# Changing an antibody against mouse Contactin-6

The target is a fibronectin type-III domain of mouse Contactin-6, a neural cell adhesion protein. The site spans a face of β-strands and the neighbouring loops, and the binder is an antibody Fv.

Target sequence: APRGTSVQSFSASEMEVSWNAIAWNRNTGRVLGYEVLYWTDNSKESMIGKIRVSGNVTTKNITGLRANTIYFASVRAYNTAGTGPSSLPVNVTTKKS

Starting design: VH: QVQLQESGPGLVKPSETLSLTCTVSGFTSDLDYDHWVRQAPGKGLEWLGVIDKYGDADYNTPFTSRLTISVDTSKNQFSLKLSSVTAADTAVYYCARQSLTTIPHWGQGTLVTVSS VL: EIVLTQSPDFQSVTPKEKVTITCRASQSVGRNVHWYQQKPDQSPKLLIKHASLSVSGIPSRFSGSGSGTDFTLTINSLEAEDAATYYCQQTHSLPYTFGQGTKLEIK

Co-folded model of the target and the binder:
């Protein structure tokens, strides 16, 4: 799982998720990218938002969020074989509109 | 509804390894995280560590040299081993599951006494 | 490590009174403070999540407030069954930590 995952929100509709890159491992090959998972307190697992970014990216600004709402985020790496373990969730509350 | 049950010996001799198992009913997802917490008699709660279903664990700093948490998903179990125990490790040990909403479900706890 | 300091350590209270327990974090934890009630020989029971969000099955007399470093649990009309030890917990960053506890007794 990626280390150092954090999240901030500076607006009513966005949050920025950040993490540390996973080092290359001969057993797994190189990381193709990261998948950022996000959800709210009342989300069902099937309703989790997912956004993929390339492996040279360690931050993602997620837009279109509801104001004054707690959002959770987690990050996992992926390669051609699938996804790795997800980081422990972090959360932030978006600003009031 | 998830339920958790701790099991293991209630008495451990000093310098030996304390070994506990938590059995969890129900499904384990990629966003479930399993914790160990303990409480010495008359004292507060102390977080020990966390593990996911893939075996990735994090430990509280004082325990990094003697604590191991492991998982056996085929048995719906995760385990704690604490080596080189002393009387200071006497406590009620709780397991707990943190799910999607970050709200843990707690087991009933099991008292482990470290005594000759 | 984020240290949580509760106040008071102990309080003897009369039924029907309003009770306030505070929790102060050594650094900002956003809204990632949760409140638990623990009665003797029982596991902790979650009362309030994320500083102020309600938990299903918990009486409405329990409420929480705060963000950043200062947090408060309020019991608006104490019942005899509320005699217990109360803990705050932060889940902002590892290692997760608990406050030292606040014991409430009935006069």
């Amino acid at each position: 799982a990626p280390r150092g995952t954090s999240v901030q929100s500076f607006s009513a509709s966005e949050m920025e998720v950040s993490w540390n890159a996973i080092a290359w491992n001969r057993n797994t090959g190189r990381v193709l990218g990261y998948e950022v998972l996000y959800w709210t307190d009342n989300s069902k697992e099937s309703m989790i938002g997912k956004i993929r970014v390339s492996g040279n990216v360690t931050t993602k600004n997620i837009t279109g969020l509801r104001a004054n709402t707690i959002y959770f985020a987690s990050v996992r790496a992926y390669n051609t074989a699938g996804t790795g373990p997800s980081s422990l969730p972090v959360n932030v509350t978006t600003k009031k509109s | 509804q998830v339920q958790l049950q701790e099991s293991g010996p209630g008495l451990v001799k000093p310098s030996e390894t304390l070994s506990l198992t938590c059995t969890v009913s129900g499904f384990t997802s990629d966003l479930d995280y399993d914790h160990w917490v303990r409480q010495a008699p008359g004292k507060g709660l102390e977080w020990l560590g966390v593990i996911d279903k893939y075996g990735d664990a994090d430990y509280n700093t004082p325990f990094t040299s003697r604590l191991t948490i492991s998982v056996d998903t085929s048995k719906n179990q995760f385990s704690l081993k604490l080596s080189s125990v002393t009387a200071a490790d006497t406590a009620v040990y709780y397991c707990a599951r943190q799910s999607l909403t970050t709200i843990p479900h707690w087991g009933q706890g099991t008292l482990v006494t470290v005594s000759s | 490590e984020i240290v949580l300091t509760q106040s008071p350590d102990f309080q003897s209270v009369t039924p029907k009174e309003k009770v306030t327990i505070t929790c102060r974090a050594s650094q900002s934890v956003g809204r990632n403070v949760h409140w638990y009630q623990q009665k003797p020989d029982q596991s902790p029971k979650l009362l309030i999540k994320h500083a102020s969000l309600s938990v299903s099955g918990i009486p409405s007399r329990f409420s929480g407030s705060g963000s950043g470093t200062d947090f408060t649990l309020t019991i608006n009309s104490l019942e005899a069954e509320d005699a217990a030890t109360y803990y705050c917990q932060q889940t902002h960053s590892l290692p997760y930590t608990f406050g030292q506890g606040t014991k409430l007794e009935i006069k």

The target's strands present hydrophobic Leu37, Trp39, Ile70 and Phe72, along with Arg76 and Asn91. Its loops add charged Arg3, Asp41 and Glu45 and the stretch from Pro85 to Pro89.

Binder residues are marked VH or VL, and unmarked residues belong to the target. Numbering is sequential along each chain. All structures and outcomes here are computed rather than measured, so real binding may differ. Each design is made from, and compared with, the best so far, called the incumbent.

## VH Asp56Phe / VL Tyr96Met

Q: VH Asp56 grazes Ala1 and Pro85, and VL Tyr96 grazes Leu88. What happens when they become phenylalanine and methionine, respectively?

A: Computed binding goes down sharply, and the starting design stays. The model cannot place this variant reliably, and either change, or both, could be responsible.

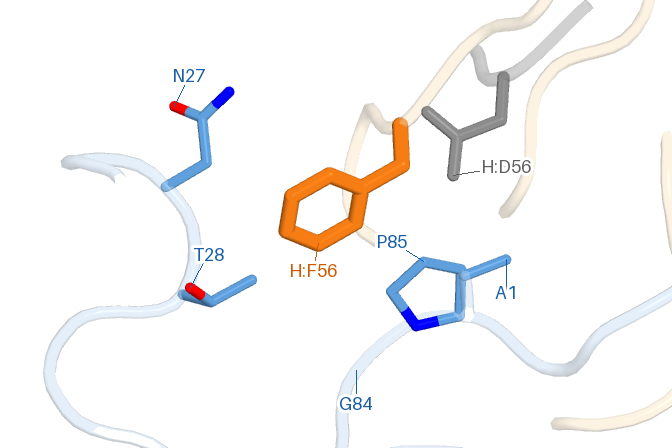
VH Asp56Phe near Ala1, Gly84 and Pro85, with the old side chain gray, the new one orange and target residues blue. These views use one predicted model apiece and draw its polar contacts as dashes; the text follows the consensus of the predictions, so the two can differ.

## VH Thr102Ile

Q: VH Thr102, in CDR-H3, makes slight contact with Phe72. How does isoleucine fare beside that ring?

A: It is predicted to impair binding. No dependable structure emerges to explain why, but an aromatic neighbour evidently does not guarantee a gain from added hydrophobicity.

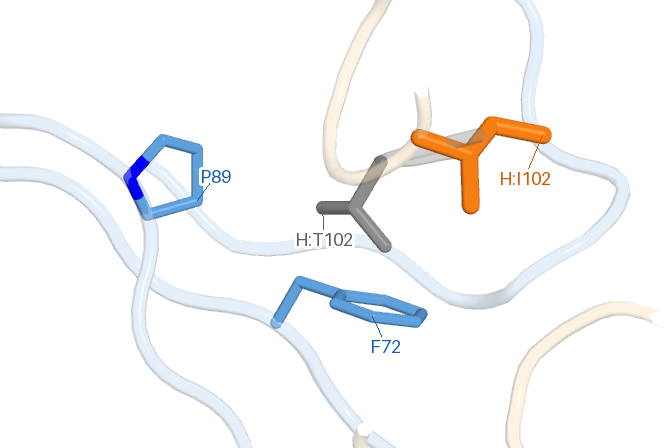
VH Thr102Ile beside Phe72 and Pro89.

## VH Asp52Thr

Q: VH Asp52, in CDR-H2, brushes Pro85 and Ser86. What does uncharged threonine do here?

A: Computed binding is about the same, and the incumbent stays. Threonine only skims Pro85, and VL His50 loses its packing against Ile70. The negative charge seems dispensable.

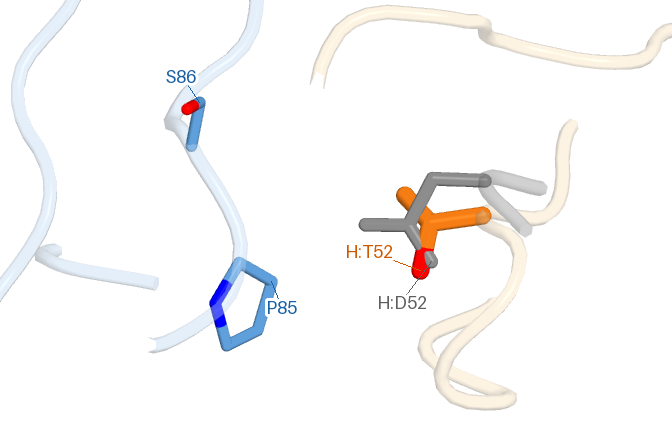
VH Asp52Thr beside Pro85 and Ser86.

## VH Leu31Gln

Q: VH Leu31, in CDR-H1, rests against Leu37 and Trp39. What follows if it becomes glutamine?

A: The design is a poorer predicted binder. Its placement is uncertain, but a polar amide probably suits this hydrophobic patch less well than leucine does.

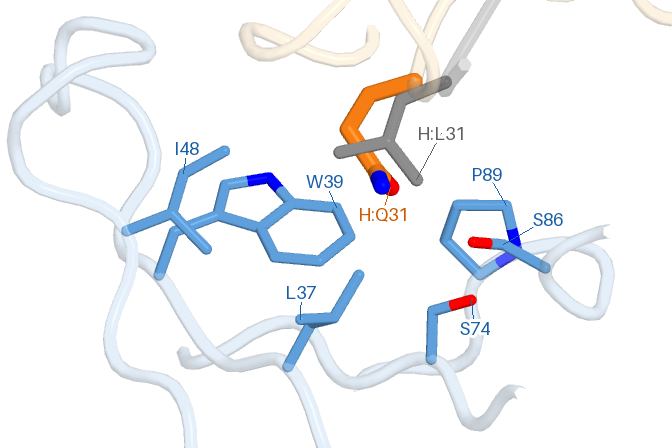
VH Leu31Gln with Leu37, Trp39 and Ile48.

## VH Leu31Asp

Q: Aspartate branches much as leucine does but carries a charge. How does it serve in place of VH Leu31, against Leu37 and Trp39?

A: It is predicted to bind worse, with no trustworthy view of the contacts. Stripping water from a carboxylate is costly, and these neighbours probably offer little in return.

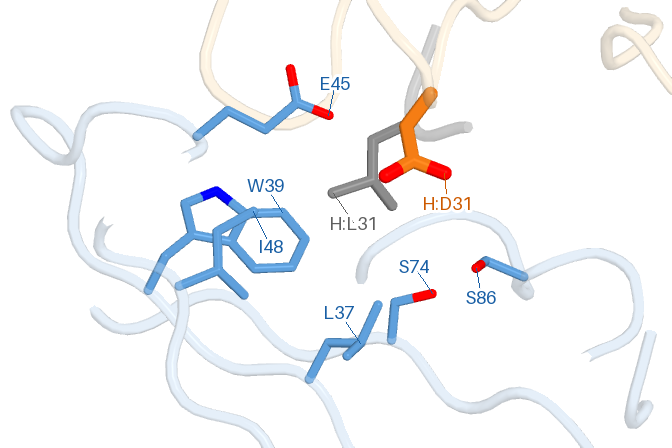
VH Leu31Asp, laid onto the incumbent's pose, near Leu37, Trp39 and Glu45.

## VH Asp56Ser / VL Leu94Phe

Q: VH Asp56 lightly meets Ala1 and Pro85, while VL Leu94, in CDR-L3, lies against Leu88. What if they become serine and phenylalanine, respectively?

A: Computed binding goes down, and the complex is uncertain. A rigid ring may fit Leu88 poorly, but its effect cannot be separated from that of the serine.

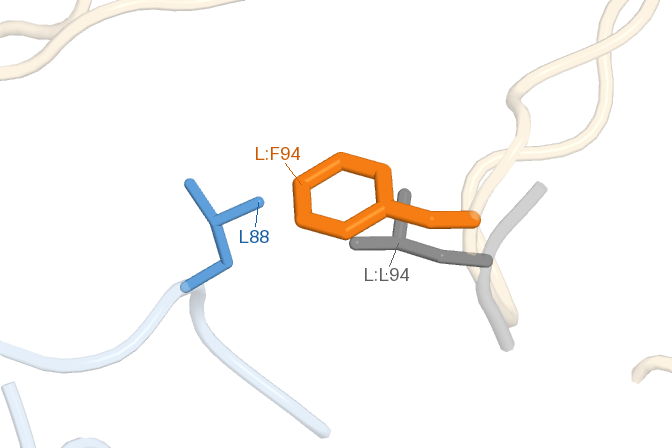
VL Leu94Phe beside Leu88.

## VH Thr101Phe

Q: VH Thr101 just reaches Asp41 and Phe72. What comes of putting phenylalanine at this CDR-H3 position?

A: The design is less likely to bind, by the model. The ring may be too bulky for the space, though there is no reliable structure to confirm it.

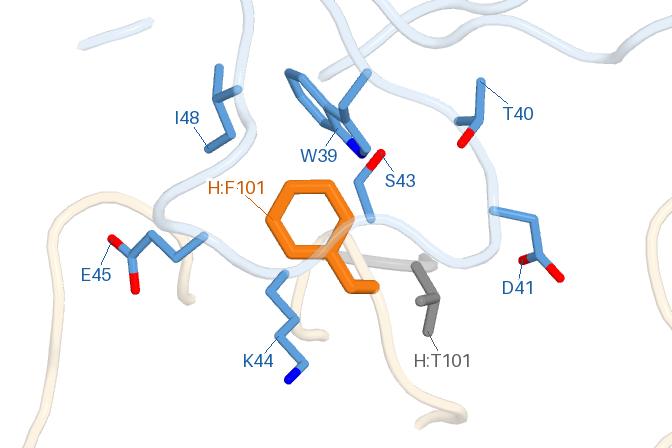
VH Thr101Phe, laid onto the incumbent's pose, near Trp39, Asp41 and Glu45.

## VL His50Asn

Q: VL His50, in CDR-L2, sits against Ile70 and Phe72. How does asparagine compare?

A: It makes a poorer predicted binder, whose contacts remain unresolved. Asparagine can mimic some of histidine's hydrogen bonding, but probably not the packing of its flat ring.

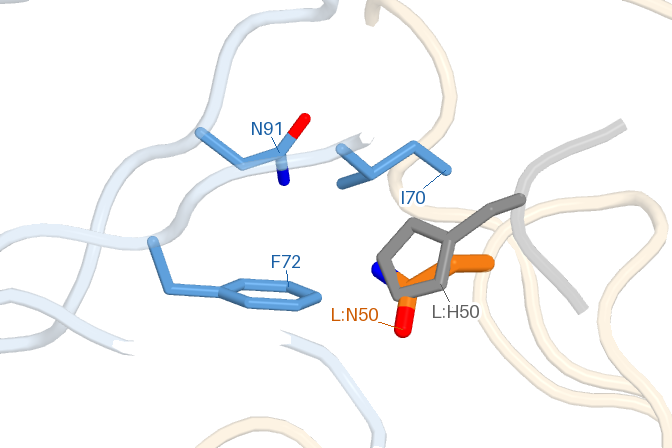
VL His50Asn with Ile70, Phe72 and Asn91.

## VH Leu100Gly

Q: VH Leu100, in CDR-H3, leans on Trp39 and Ile48, and its backbone hydrogen-bonds to Trp39. What is the effect of glycine?

A: The change is predicted to impair binding and leaves the pose in doubt. Glycine has no side chain to cover these residues, and it may also loosen the loop.

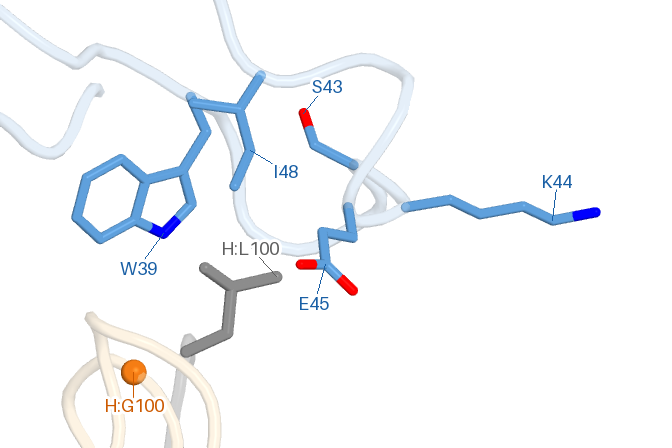
VH Leu100Gly with Trp39, Glu45 and Ile48.

## VH Leu31Thr

Q: Back at VH Leu31, whose partners are Leu37 and Trp39, what does threonine bring?

A: Computed binding goes down, with no settled pose. Glutamine, aspartate and threonine differ in size and charge but are all more polar than leucine, which suggests that this position needs hydrophobic bulk.

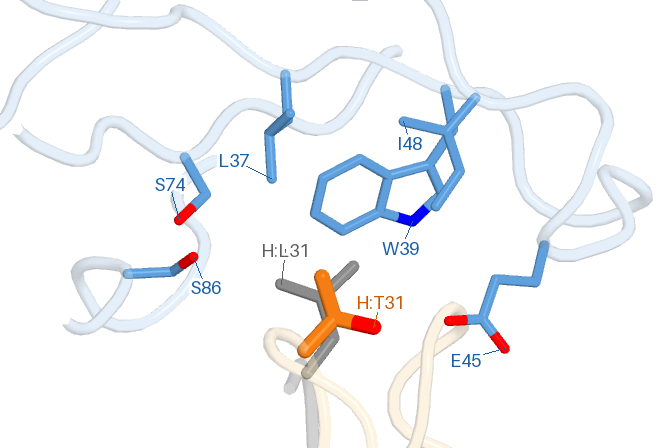
VH Leu31Thr with Leu37, Trp39 and Ser74.

## VL Arg31Val

Q: VL Arg31, in CDR-L1, makes glancing contact with Thr93. What happens when a short, nonpolar valine replaces it?

A: Predicted binding hardly moves, and the change is not kept. Valine only brushes Ile70 and Asn91, apparently trading one marginal interaction for another.

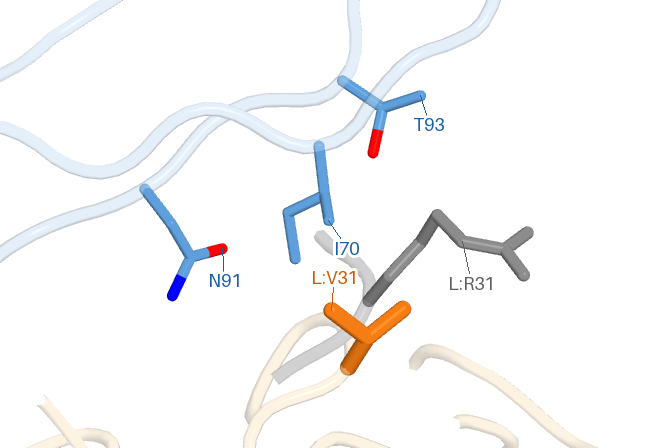
VL Arg31Val with Ile70, Asn91 and Thr93.

## VL Arg31Ile

Q: And if VL Arg31, with its faint touch on Thr93, becomes isoleucine?

A: This design is predicted to bind better and becomes the incumbent. Isoleucine packs against Ile70, while VL His50 gives up that contact. Since valine also removes the charge without a gain, the benefit probably comes from the reach of isoleucine's extra carbon.

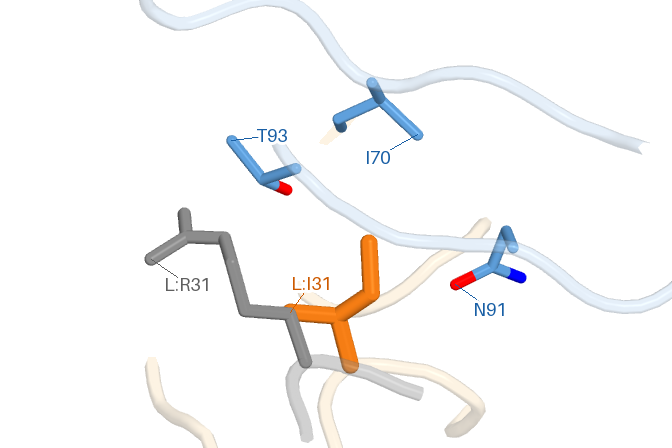
VL Arg31Ile with Ile70, Asn91 and Thr93.

## VL Leu53His

Q: In the incumbent, VL Leu53 of CDR-L2 lies against Asp41 and Ile70. How does histidine suit these mixed neighbours?

A: It is predicted to bind worse. The new contacts are uncertain, but any attraction to Asp41 seems not to repay the loss of leucine's hydrophobic fit.

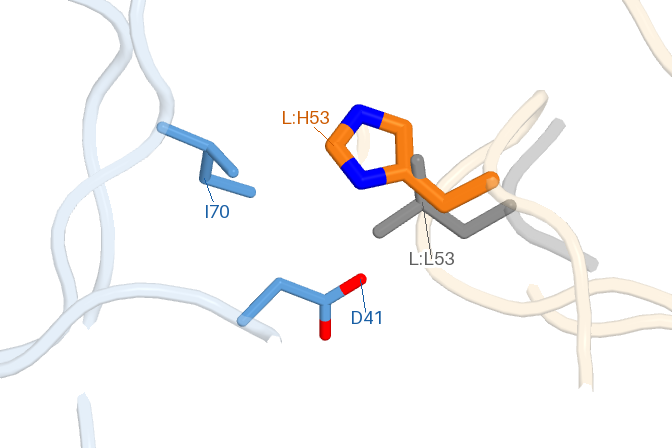
VL Leu53His beside Asp41 and Ile70.

## VH Leu100Arg

Q: VH Leu100 now rests on Trp39. What does arginine do in its place?

A: Computed binding goes up, and the change is carried forward. Arginine lies against Trp39 and Ile48, hydrogen-bonds to the Ser43 backbone and forms a salt bridge with Glu45. Its long stem likely supplies the packing that glycine lacks, while its charged tip reaches the polar loop.

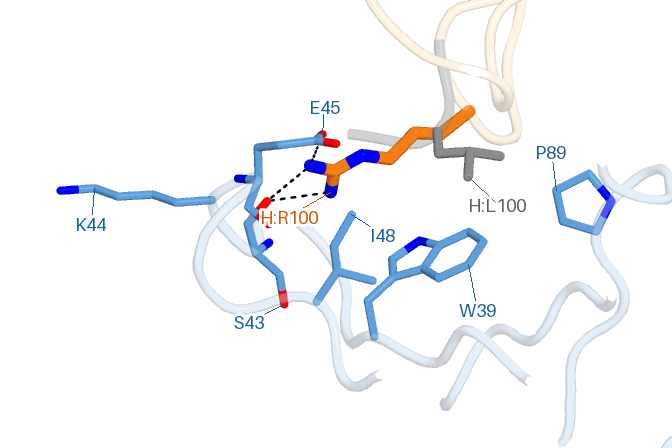
VH Leu100Arg with Trp39, Ser43, Glu45 and Ile48.

## VH Asp30Ser

Q: VH Asp30, in CDR-H1, forms a salt bridge with Arg76. What results from serine here?

A: The design is predicted to bind about equally well, so aspartate stays. Serine hydrogen-bonds to Arg76 and Ser86, which may make up for the missing charge pair.

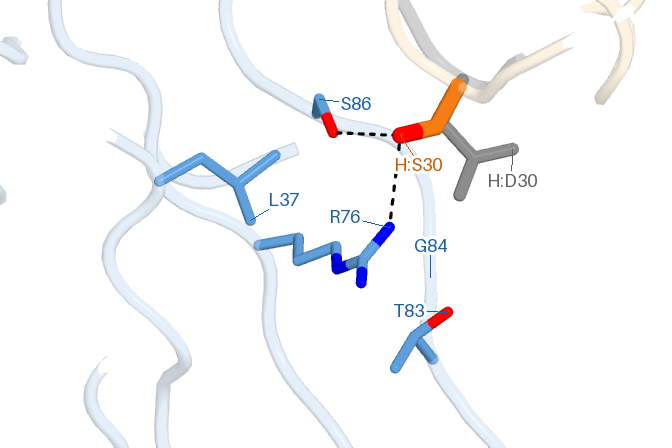
VH Asp30Ser with Arg76 and Ser86.

## VH Asp56Glu

Q: VH Asp56 still only grazes Ala1 and Pro85. What about glutamate, with the same charge and one more methylene?

A: It gives a better predicted binder, the new incumbent. Glutamate hydrogen-bonds to the backbone of Ala1 and settles against Pro85, so added reach is the likely reason. Ala1 begins the modelled domain, and its surroundings may differ in the full protein.

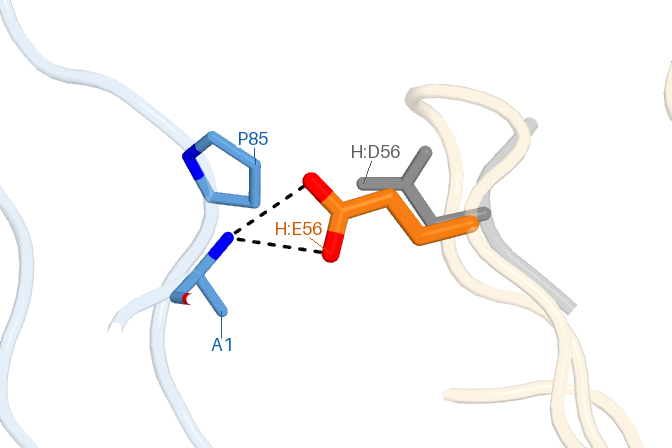
VH Asp56Glu beside Ala1 and Pro85.

## VH Tyr33Trp / VL Asn32Ser

Q: VH Tyr33, in CDR-H1, hydrogen-bonds to the backbone of Ser86 and Ser87 and covers Leu88 and Pro89. VL Asn32, in CDR-L1, hydrogen-bonds to Asn91. How do tryptophan and serine, respectively, compare?

A: Together they are predicted to improve binding, and both are kept. Tryptophan lies along Ser86, Ser87, Leu88 and Pro89 without tyrosine's hydrogen bonds, and serine preserves the bond to Asn91. The broader ring may cover the loop better, but neither change is tested alone, so the credit belongs to the pair.

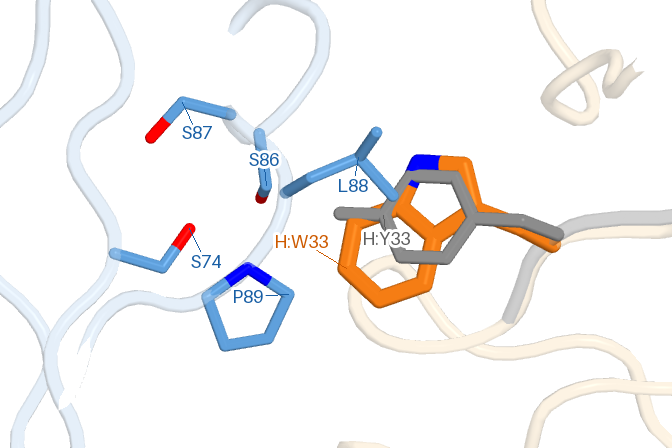
VH Tyr33Trp with Ser86, Ser87, Leu88 and Pro89.

## VH Asp52Met

Q: VH Asp52 now skims only Pro85. What does a long, flexible methionine do?

A: Computed binding stays about level, and the incumbent stands. Methionine packs against Ala1 and Pro85. Elsewhere, VH Trp33 gains a hydrogen bond to the Ser86 backbone, VH Lys53 meets Pro85, and VH Glu56 forms a salt bridge with Arg3. These added contacts leave the flat result unexplained.

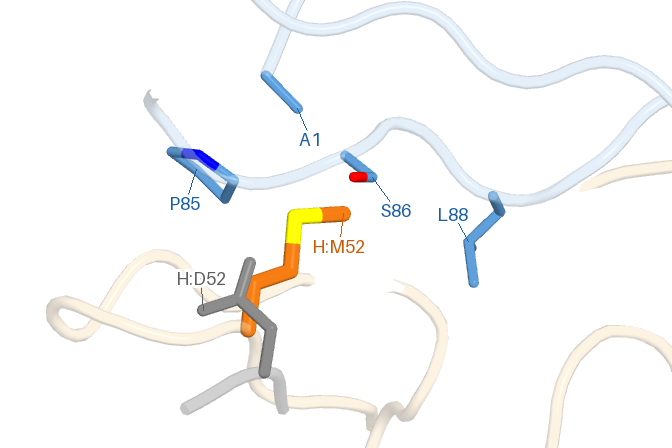
VH Asp52Met with Ala1, Pro85, Ser86 and Leu88.

## The resulting design

The best design of the series carries VH Tyr33Trp/Asp56Glu/Leu100Arg and VL Arg31Ile/Asn32Ser. It is predicted to bind far better than the start, and its interface is modelled with confidence.

Final design: VH: QVQLQESGPGLVKPSETLSLTCTVSGFTSDLDWDHWVRQAPGKGLEWLGVIDKYGEADYNTPFTSRLTISVDTSKNQFSLKLSSVTAADTAVYYCARQSRTTIPHWGQGTLVTVSS VL: EIVLTQSPDFQSVTPKEKVTITCRASQSVGISVHWYQQKPDQSPKLLIKHASLSVSGIPSRFSGSGSGTDFTLTINSLEAEDAATYYCQQTHSLPYTFGQGTKLEIK

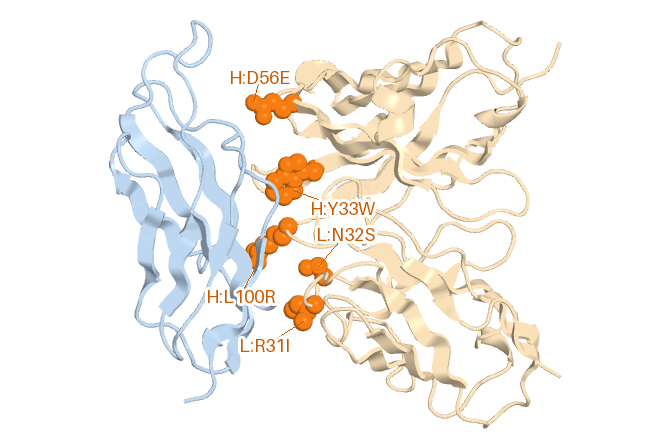
The whole final complex, with the target pale blue, the binder pale orange and side chains that differ from the start as orange spheres.

## What this target wants from a binder

The predictions favor well-fitted cover for the hydrophobic strands. That means leucine at VH 31 against Leu37 and Trp39, a histidine ring at VL 50 against Phe72, and isoleucine at VL 31 with leucine at VL 53 around Ile70. Compact VH Thr101 fits against Trp39, Phe72 and Pro89. At VH 100 they favor arginine, which both covers Trp39 and reaches Glu45.

Along the loop from Pro85 to Pro89, the favored design places aromatic VH Tyr54 and VH Trp33, the latter tested only together with VL Ser32, which bonds to Asn91. VL Leu94 meets Leu88, and the longer acid at VH 56 reaches Ala1 and Pro85. Salt bridges join VH Asp58 to Arg3, VL Lys49 to Asp41 and VH Asp30 to Arg76, although serine serves about as well at VH 30. VH 52 tolerates quite different side chains.

The predictions argue against polar residues at VH 31, glycine at VH 100, asparagine at VL 50, histidine at VL 53, and the larger hydrophobic residues tried at VH 101 and VH 102. Overall, they favor side chains that preserve the central packing and are long enough to engage a chemically suitable partner nearby.